Designing a minibinder against a DUF385 domain-containing protein

The target was a DUF385 domain-containing protein, with this sequence: MQTPSVLKLRDIFSRKGYAWMNFHIVGIRSTANEKNKFDDFIGIVDGENVYWFNCTTNAGRHWLLNLMNPKGCAVLKPNQYINAYKIGLHQGKYKALVQYAPIEVYRDNNKNEIAEEIGVVDKGLFGINIHRANPNATSSLIEKWSAGCQVINNPVQFENFMNRIQSSGMNYFTYTLLKESEL

The starting binder had this sequence: MKLKLVINGKTINVDDFKPKSKTLEGKYKAFRKRLKEKEGLSEEDIEELDINEAVIQKFNELKQ

The two are predicted to dock like this:
Amino acid sequence: MQTPSVLKLRDIFSRKGYAWMNFHIVGIRSTANEKNKFDDFIGIVDGENVYWFNCTTNAGRHWLLNLMNPKGCAVLKPNQYINAYKIGLHQGKYKALVQYAPIEVYRDNNKNEIAEEIGVVDKGLFGINIHRANPNATSSLIEKWSAGCQVINNPVQFENFMNRIQSSGMNYFTYTLLKESEL
Amino acid sequence: MKLKLVINGKTINVDDFKPKSKTLEGKYKAFRKRLKEKEGLSEEDIEELDINEAVIQKFNELKQ
């Protein structure tokens, strides 16, 4: 996947009726959707620049096969979540972007190792954060690192991501999840 | 709602999880301590677990 420019993102946002802000966060769910792989992108838009980071927007194989919630594994629904994130402590341990306002997830109960946009849509507070995987090495497999969270798998990239977030001076952040097919 | 947690091939029963802390941060800390002390998980095992929904839903159930 080729990551889009700010100009391309503005065009997409206009076509989808999404609000455009000077500083906001955009995720892109890849059409590749390979099992248990970090094949997605999350970016920070800051004025006329966008900075991209490798991530997953999907749960890993472990949680897809071993459903935590009997309704299904959480798969964040592509949409714009205005001011739904804030700086907080991921699982009470380290600074990340934590879910602050309700979001929408599909409840994927297929149990087929692939996160899918299927099942009922559930809206609420589920702790779908934007956080890191292994703090000491780049993770290649999602596994248990995400039960639906947006996870940056390179620890240096996560540090850079959070540095930009903290330097913004903002308290609340909008996260928009796009699909690669919409680029 | 009854949550299921399978970790390292074992189903972990969380029905008796009753943390004393009133904060979400404290509840996470209590749950990590439970996983370490009662379920025998290493710090490395606990570090990789995305257990957010389990802790949040358990907190909401206790508030009802």
């Amino acid at each position: 996947m080729q990551t889009p420019s700010v100009l391309k993102l503005r065009d997409i946002f206009s076509r989808k009726g999404y609000a455009w802000m000077n500083f906001h966060i955009v995720g892109i769910r890849s059409t590749a959707n390979e099992k248990n792989k970090f094949d997605d992108f999350i970016g920070i838009v800051d004025g006329e620049n966008v900075y991209w980071f490798n991530c997953t927007t999907n749960a890993g194989r472990h949680w897809l096969l071993n459903l935590m919630n009997p309704k299904g594994c959480a798969v964040l629904k592509p949409n714009q979540y205005i001011n739904a994130y804030k700086i907080g402590l991921h699982q009470g341990k380290y600074k990340a972007l934590v879910q602050y306002a309700p979001i929408e997830v599909y409840r994927d109960n297929n149990k087929n190792e692939i996160a899918e946009e299927i099942g009922v849509v559930d809206k609420g507070l589920f702790g779908i954060n934007i956080h890191r995987a292994n703090p000491n090495a780049t993770s290649s497999l999602i596994e248990k690192w995400s039960a639906g969270c947006q996870v940056i798998n390179n620890p240096v990239q996560f540090e850079n991501f959070m540095n930009r977030i903290q330097s913004s001076g903002m308290n609340y952040f909008t996260y928009t999840l796009l699909k690669e097919s919409e680029l | 709602m009854k949550l299921k947690l399978v970790i390292n091939g074992k189903t972990i029963n969380v029905d008796d999880f009753k943390p004393k802390s009133k904060t979400l941060e404290g509840k996470y800390k209590a749950f990590r301590k439970r996983l370490k002390e009662k379920e025998g998980l290493s710090e490395e095992d606990i570090e990789e677990l995305d257990i957010n929904e389990a802790v949040i839903q358990k907190f909401n159930e206790l508030k009802q």

All structures and outcomes came from computed models of the complex and comparisons between them, not from measurement.

With Ile7Leu, Glu25Ser and Glu48Lys, the first candidate was predicted to grip the target far worse than the starting design, which remained the template, the best design so far. The binder's Glu48 had rested on target Lys144 and Trp145, its Glu25 on target Gly92, and its Ile7 had grazed target His62. The candidate could not be placed reliably. Repulsion between the new lysine and target Lys144 was one possible cause.

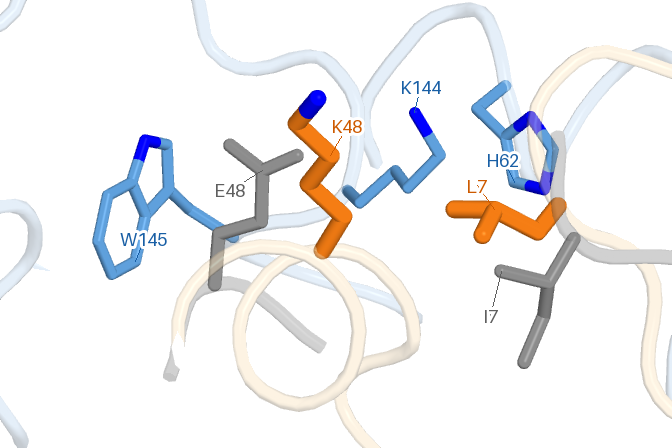
Glu48Lys and Ile7Leu overlaid on the template's pose near target His62, Lys144 and Trp145, with old side chains gray, new ones orange and target residues blue. Throughout, dashed lines are the polar contacts of just the one model drawn; a bond that most other predictions lack is treated as absent in the text.

Predicted engagement of the target by the Ile56Val and Lys63Gln candidate intensified. In the binder's third helix, Ile56 had only brushed target Leu125, Phe126 and Gly127, whereas the smaller valine settled against the first two. Binder position 63 made no lasting contact either way, so a better hydrophobic fit at 56 seemed the likelier cause. Both replacements entered the template.

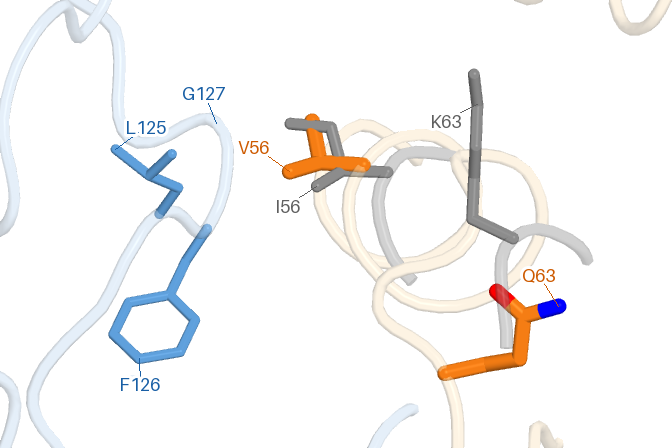
Ile56Val and Lys63Gln, with target Leu125, Phe126 and Gly127.

As for Glu48Asn and Ala54Ser, modelled binding suffered greatly, and no dependable pose emerged. The shorter asparagine may have failed to reproduce the glutamate's packing against target Lys144 and Trp145, while serine put a polar group beside the hydrophobic target Met68. Neither was kept.

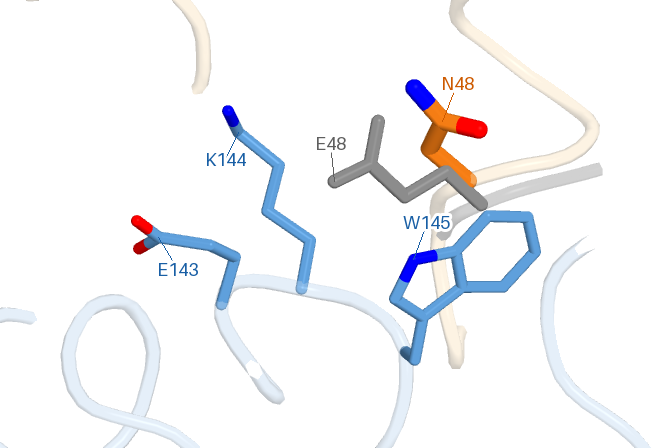
Glu48Asn, with target Glu143, Lys144 and Trp145.

The Val6Ala, Glu25Gln and Glu48Leu candidate's predicted affinity decreased sharply, and the template stood. Binder Val6 had lain against target Asn66 and hydrogen-bonded through its backbone to target His62. The new contacts were too uncertain to read, but replacement of binder Glu48 was again a suspect.

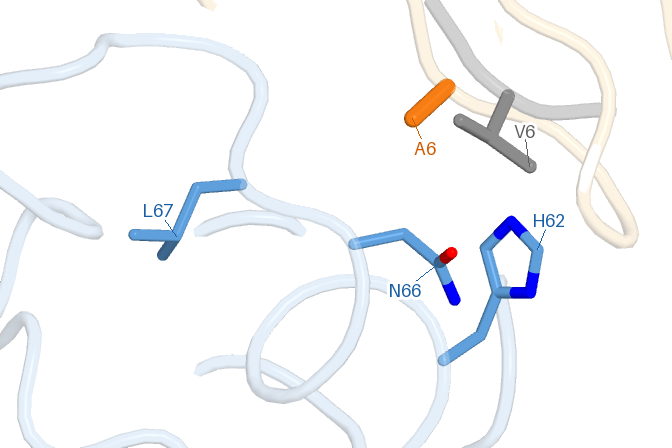
Val6Ala, with target His62, Asn66 and Leu67.

Arg34Tyr and Ala54Ile: a better binder, by prediction. Binder Ala54 had scarcely reached target Met68, and the larger isoleucine packed against it, a natural pairing of hydrophobic side chains. This probably mattered more than binder position 34, which stayed out of contact, although the binder's N-terminal loop also shifted its contacts from target Met68 toward Lys71. Both replacements were carried forward.

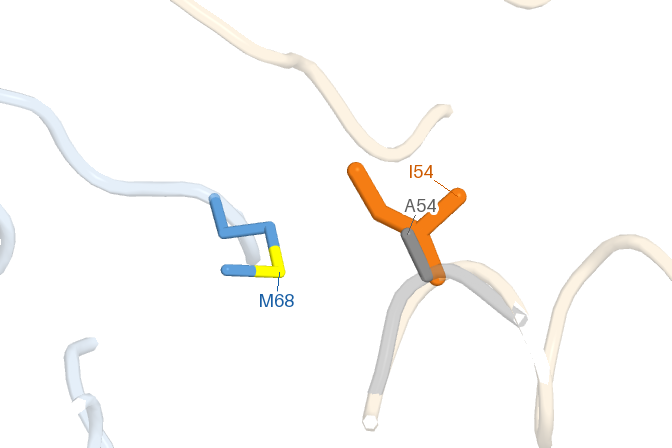
Ala54Ile, with target Met68.

The Glu25Pro and Glu48Asp candidate's computed grip was far looser than the template's, and it was dropped. Its placement was uncertain. Proline could have disturbed the binder's first helix, and aspartate, though still negative, may have been too short to lie along target Lys144 and Trp145.

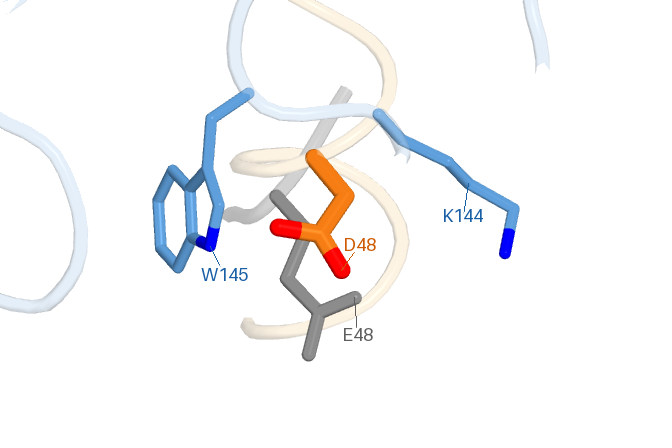
Glu48Asp overlaid on the template's pose, with target Lys144 and Trp145.

With Lys27Leu, Leu41Val and Asn60Gln, the binder was predicted to grip better, and all three joined the template. Binder positions 27 and 41 had no stable contact before or after, and the longer Gln60 only grazed target Leu125. Elsewhere, binder Leu3 met target Met68 and binder Arg32 met target Lys93, but other contacts disappeared. The contacts offered no clear explanation.

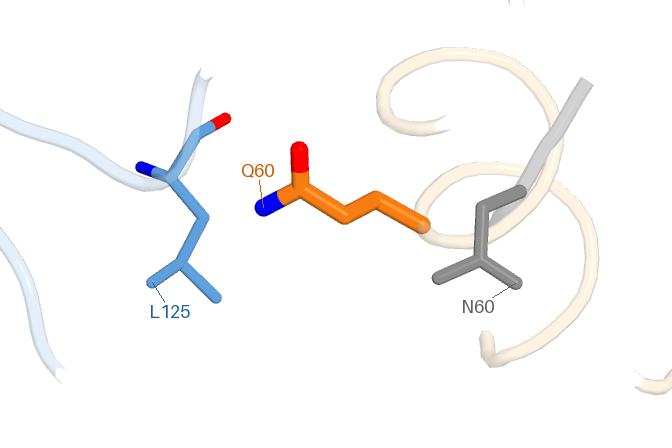
Asn60Gln, with target Leu125.

Modelled engagement by the Glu47Arg and Asn52Leu candidate waned severely, so the template was retained. Binder Glu47 had formed a salt bridge with target Lys93, where arginine now brought two positive charges together. Binder Asn52 had hydrogen-bonded to target Gln91 and the backbone of target Gly127; leucine packed in the same place without those bonds. Either change could have been costly.

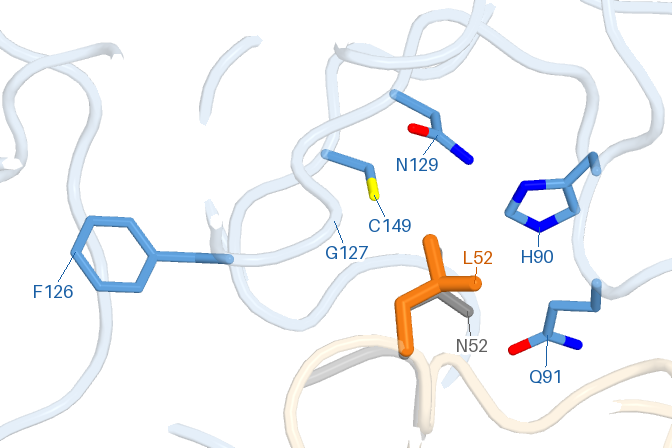
Asn52Leu, with target His90, Gln91, Gly127 and Asn129.

In the case of Lys4Gln and Glu47Gln, predicted binding was essentially unaffected, and neither was adopted. Binder position 4 kept its backbone hydrogen bond with target Met68. Binder Gln47 exchanged the salt bridge to target Lys93 for packing on target Trp145, suggesting that the bridge was dispensable.

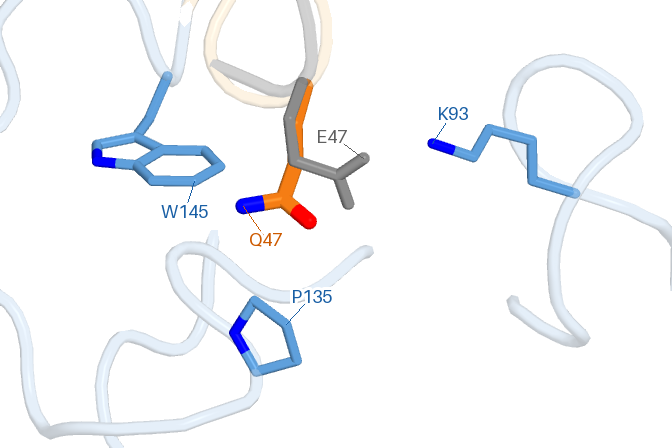
Glu47Gln, with target Lys93, Pro135 and Trp145.

The Leu49Met and Asn52Asp candidate's computed affinity decreased, and it was set aside. Methionine preserved the leucine's contacts with target Trp63, Lys144 and Gln91. Aspartate stayed against target Gly127 but lost the asparagine's hydrogen bonds. That loss was the likelier cause, since a carboxylate cannot donate a hydrogen bond as an amide can.

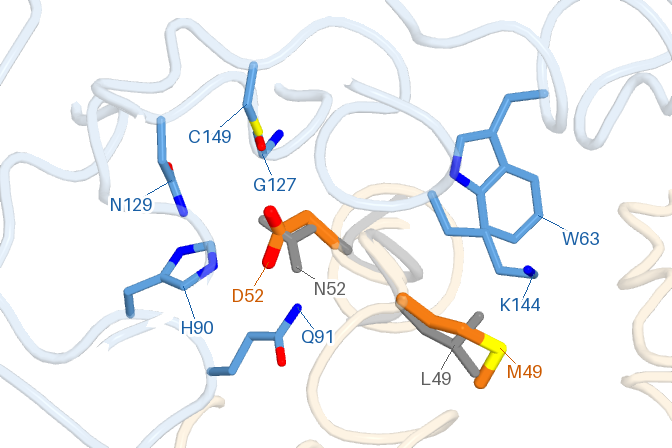
Asn52Asp and Leu49Met, with target Trp63, Gln91, Gly127 and Lys144.

Glu25Leu and Glu47Ile: no appreciable change in predicted binding, and no change of template. Leucine rested on target Gly92, which the glutamate had only skimmed. Isoleucine hardly touched target Lys93 and Trp145, again suggesting that the salt bridge contributed little.

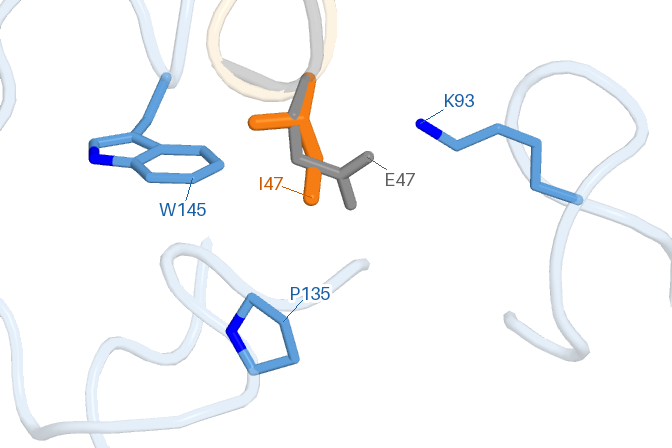
Glu47Ile, with target Lys93, Pro135 and Trp145.

The Glu48Gln and Leu49Met candidate's modelled grip was about as tight as before, so the template stayed. Binder Gln48 lost the contacts with target Lys144 but kept the packing and backbone hydrogen bond with target Trp145. Length thus seemed more important than charge here, although a new salt bridge from binder Asp45 to target Lys144 may have compensated. Methionine again behaved like leucine, strengthening the case against Asn52Asp.

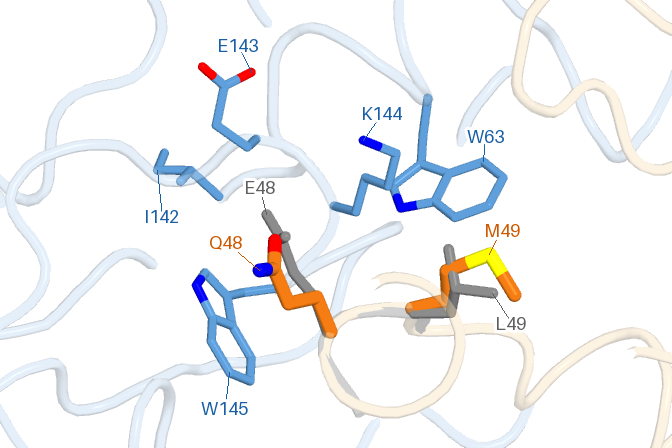
Glu48Gln and Leu49Met, with target Trp63, Lys144 and Trp145.

With Leu3Phe, Glu48Asp and Asp50Arg, the binder was expected to grip worse, and none was kept. Binder Asp50 had nestled against target Ser146, Ala147 and Cys149, hydrogen-bonding to the backbone of Ala147. Arginine, perhaps too bulky, lost that bond and reached target Trp63 and Trp145. Binder Asp48 gained a salt bridge with target Lys144 but let go of Trp145, and binder Phe3 lacked the leucine's contact with target Met68.

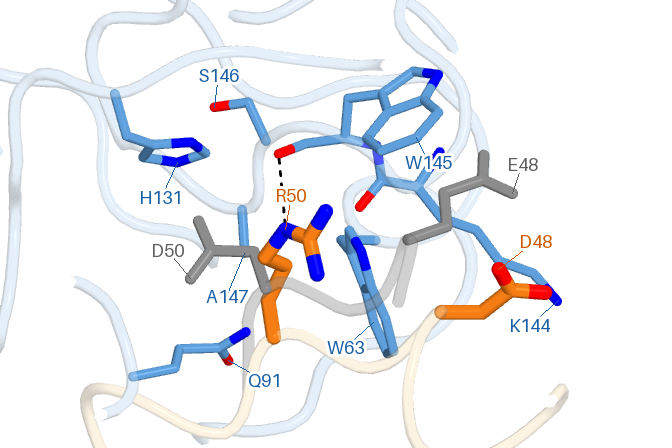
Asp50Arg and Glu48Asp, with target Trp63, Lys144, Trp145, Ser146 and Ala147.

Computed engagement by the Glu47Ser and Asn52His candidate fell steeply, leaving the template in place. Serine gave up the salt bridge to target Lys93, a loss tolerated earlier. Suspicion therefore fell on histidine, which touched target Gly127 but reproduced neither of the asparagine's hydrogen bonds.

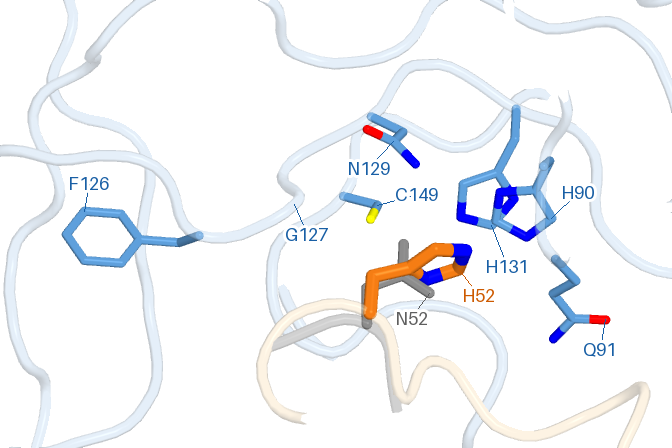
Asn52His, with target His90, Gln91, Gly127 and Asn129.

As for Glu25Arg, Ile51Tyr and Glu53Gln, predicted binding was little affected, and the template was unchanged. Binder Glu53 had formed a salt bridge with target Arg107 and a hydrogen bond with target Asn69. Glutamine instead lay against target Met68 and Ile128 and bonded to the backbone of target Ala147. Binder Arg25 made no lasting contact, while binder Tyr51 engaged target Gln91 more closely than isoleucine had. Gains may have offset losses.

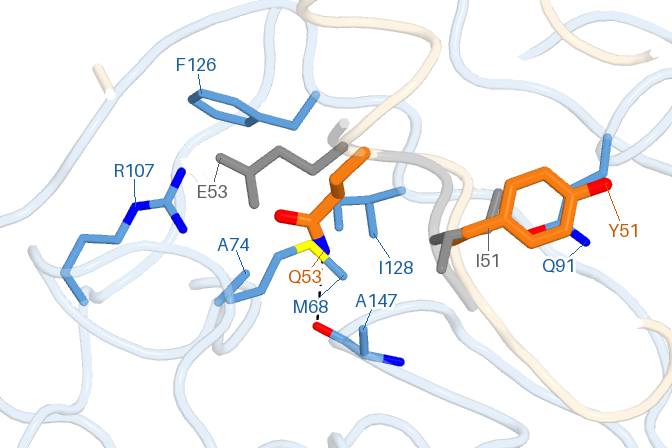
Glu53Gln and Ile51Tyr, with target Met68, Gln91, Arg107, Ile128 and Ala147.

The Glu53Lys and Val56Ile candidate's predicted affinity decreased greatly, and it was discarded. Like glutamine, lysine left target Arg107 and Asn69 for Met68 and Ala147, but it also put a positive charge where a negative one had been paired. Isoleucine returned to only brushing target Leu125 and Phe126. Both replacements plausibly contributed.

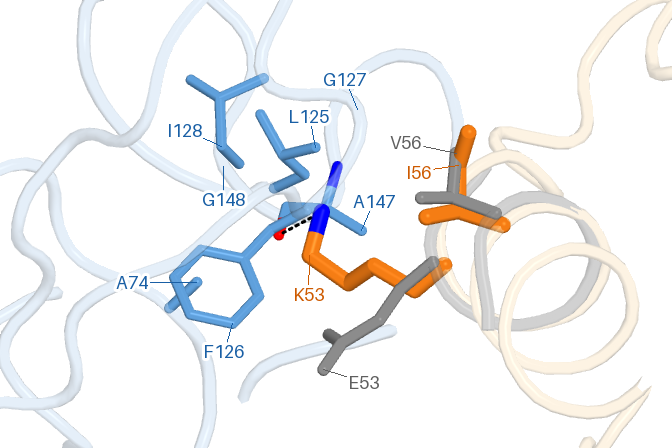
Glu53Lys and Val56Ile, with target Leu125, Phe126, Gly127 and Ala147.

Glu48Asp and Asp50Leu: a far worse binder, by prediction. Binder Asp48 lost target Trp145 and scarcely reached Lys144. Binder Leu50 sat against target Trp63, Ser146 and Ala147 without the aspartate's hydrogen bonds, and binder Val6 released target His62 and Asn66. The effects of the two replacements could not be separated, and neither was kept.

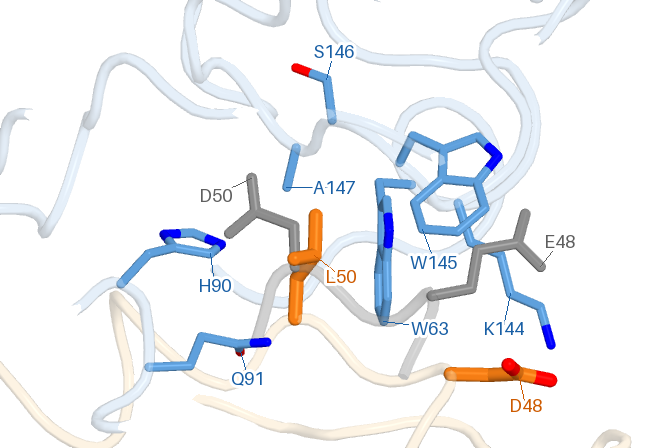
Asp50Leu and Glu48Asp, with target Trp63, Lys144, Trp145, Ser146 and Ala147.

The best design overall carried Lys27Leu, Arg34Tyr, Leu41Val, Ala54Ile, Ile56Val, Asn60Gln and Lys63Gln. It was predicted to bind far better than the starting design, with a confidently modelled interface, and had this sequence: MKLKLVINGKTINVDDFKPKSKTLEGLYKAFRKYLKEKEGVSEEDIEELDINEIVVQKFQELQQ

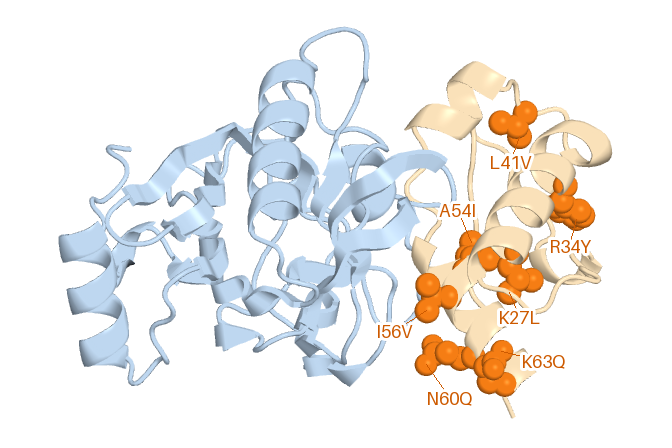
The whole final complex, with the target pale blue, the binder pale orange and side chains that differ from the start as orange spheres.

The predictions favored a binder anchored by its residues 48 to 53, lying against the target's loops around Gln91, Gly127 and Lys144 to Cys149. Binder position 48 appeared to need the length of glutamate or glutamine to hold target Trp145, and position 49 accepted leucine or methionine against target Trp63. Aspartate was favored at binder position 50, though it was only ever replaced alongside Glu48Asp, and a hydrogen-bonding asparagine at 52. Glutamate suited 53, with glutamine tolerated in one combination. Beside this core, the predictions favored hydrophobic side chains sized to fit: binder Ile54 against target Met68, and binder Val56 against target Leu125 and Phe126. The binder's N-terminal loop added backbone hydrogen bonds to target His62 and Met68, while its salt bridge at 47 seemed optional. The binder features to avoid, each seen only in combination with other replacements, were positive charge at 47, 48, 50 or 53, a shorter side chain or leucine at 48, and side chains that gave up the hydrogen bonds at 50 or 52.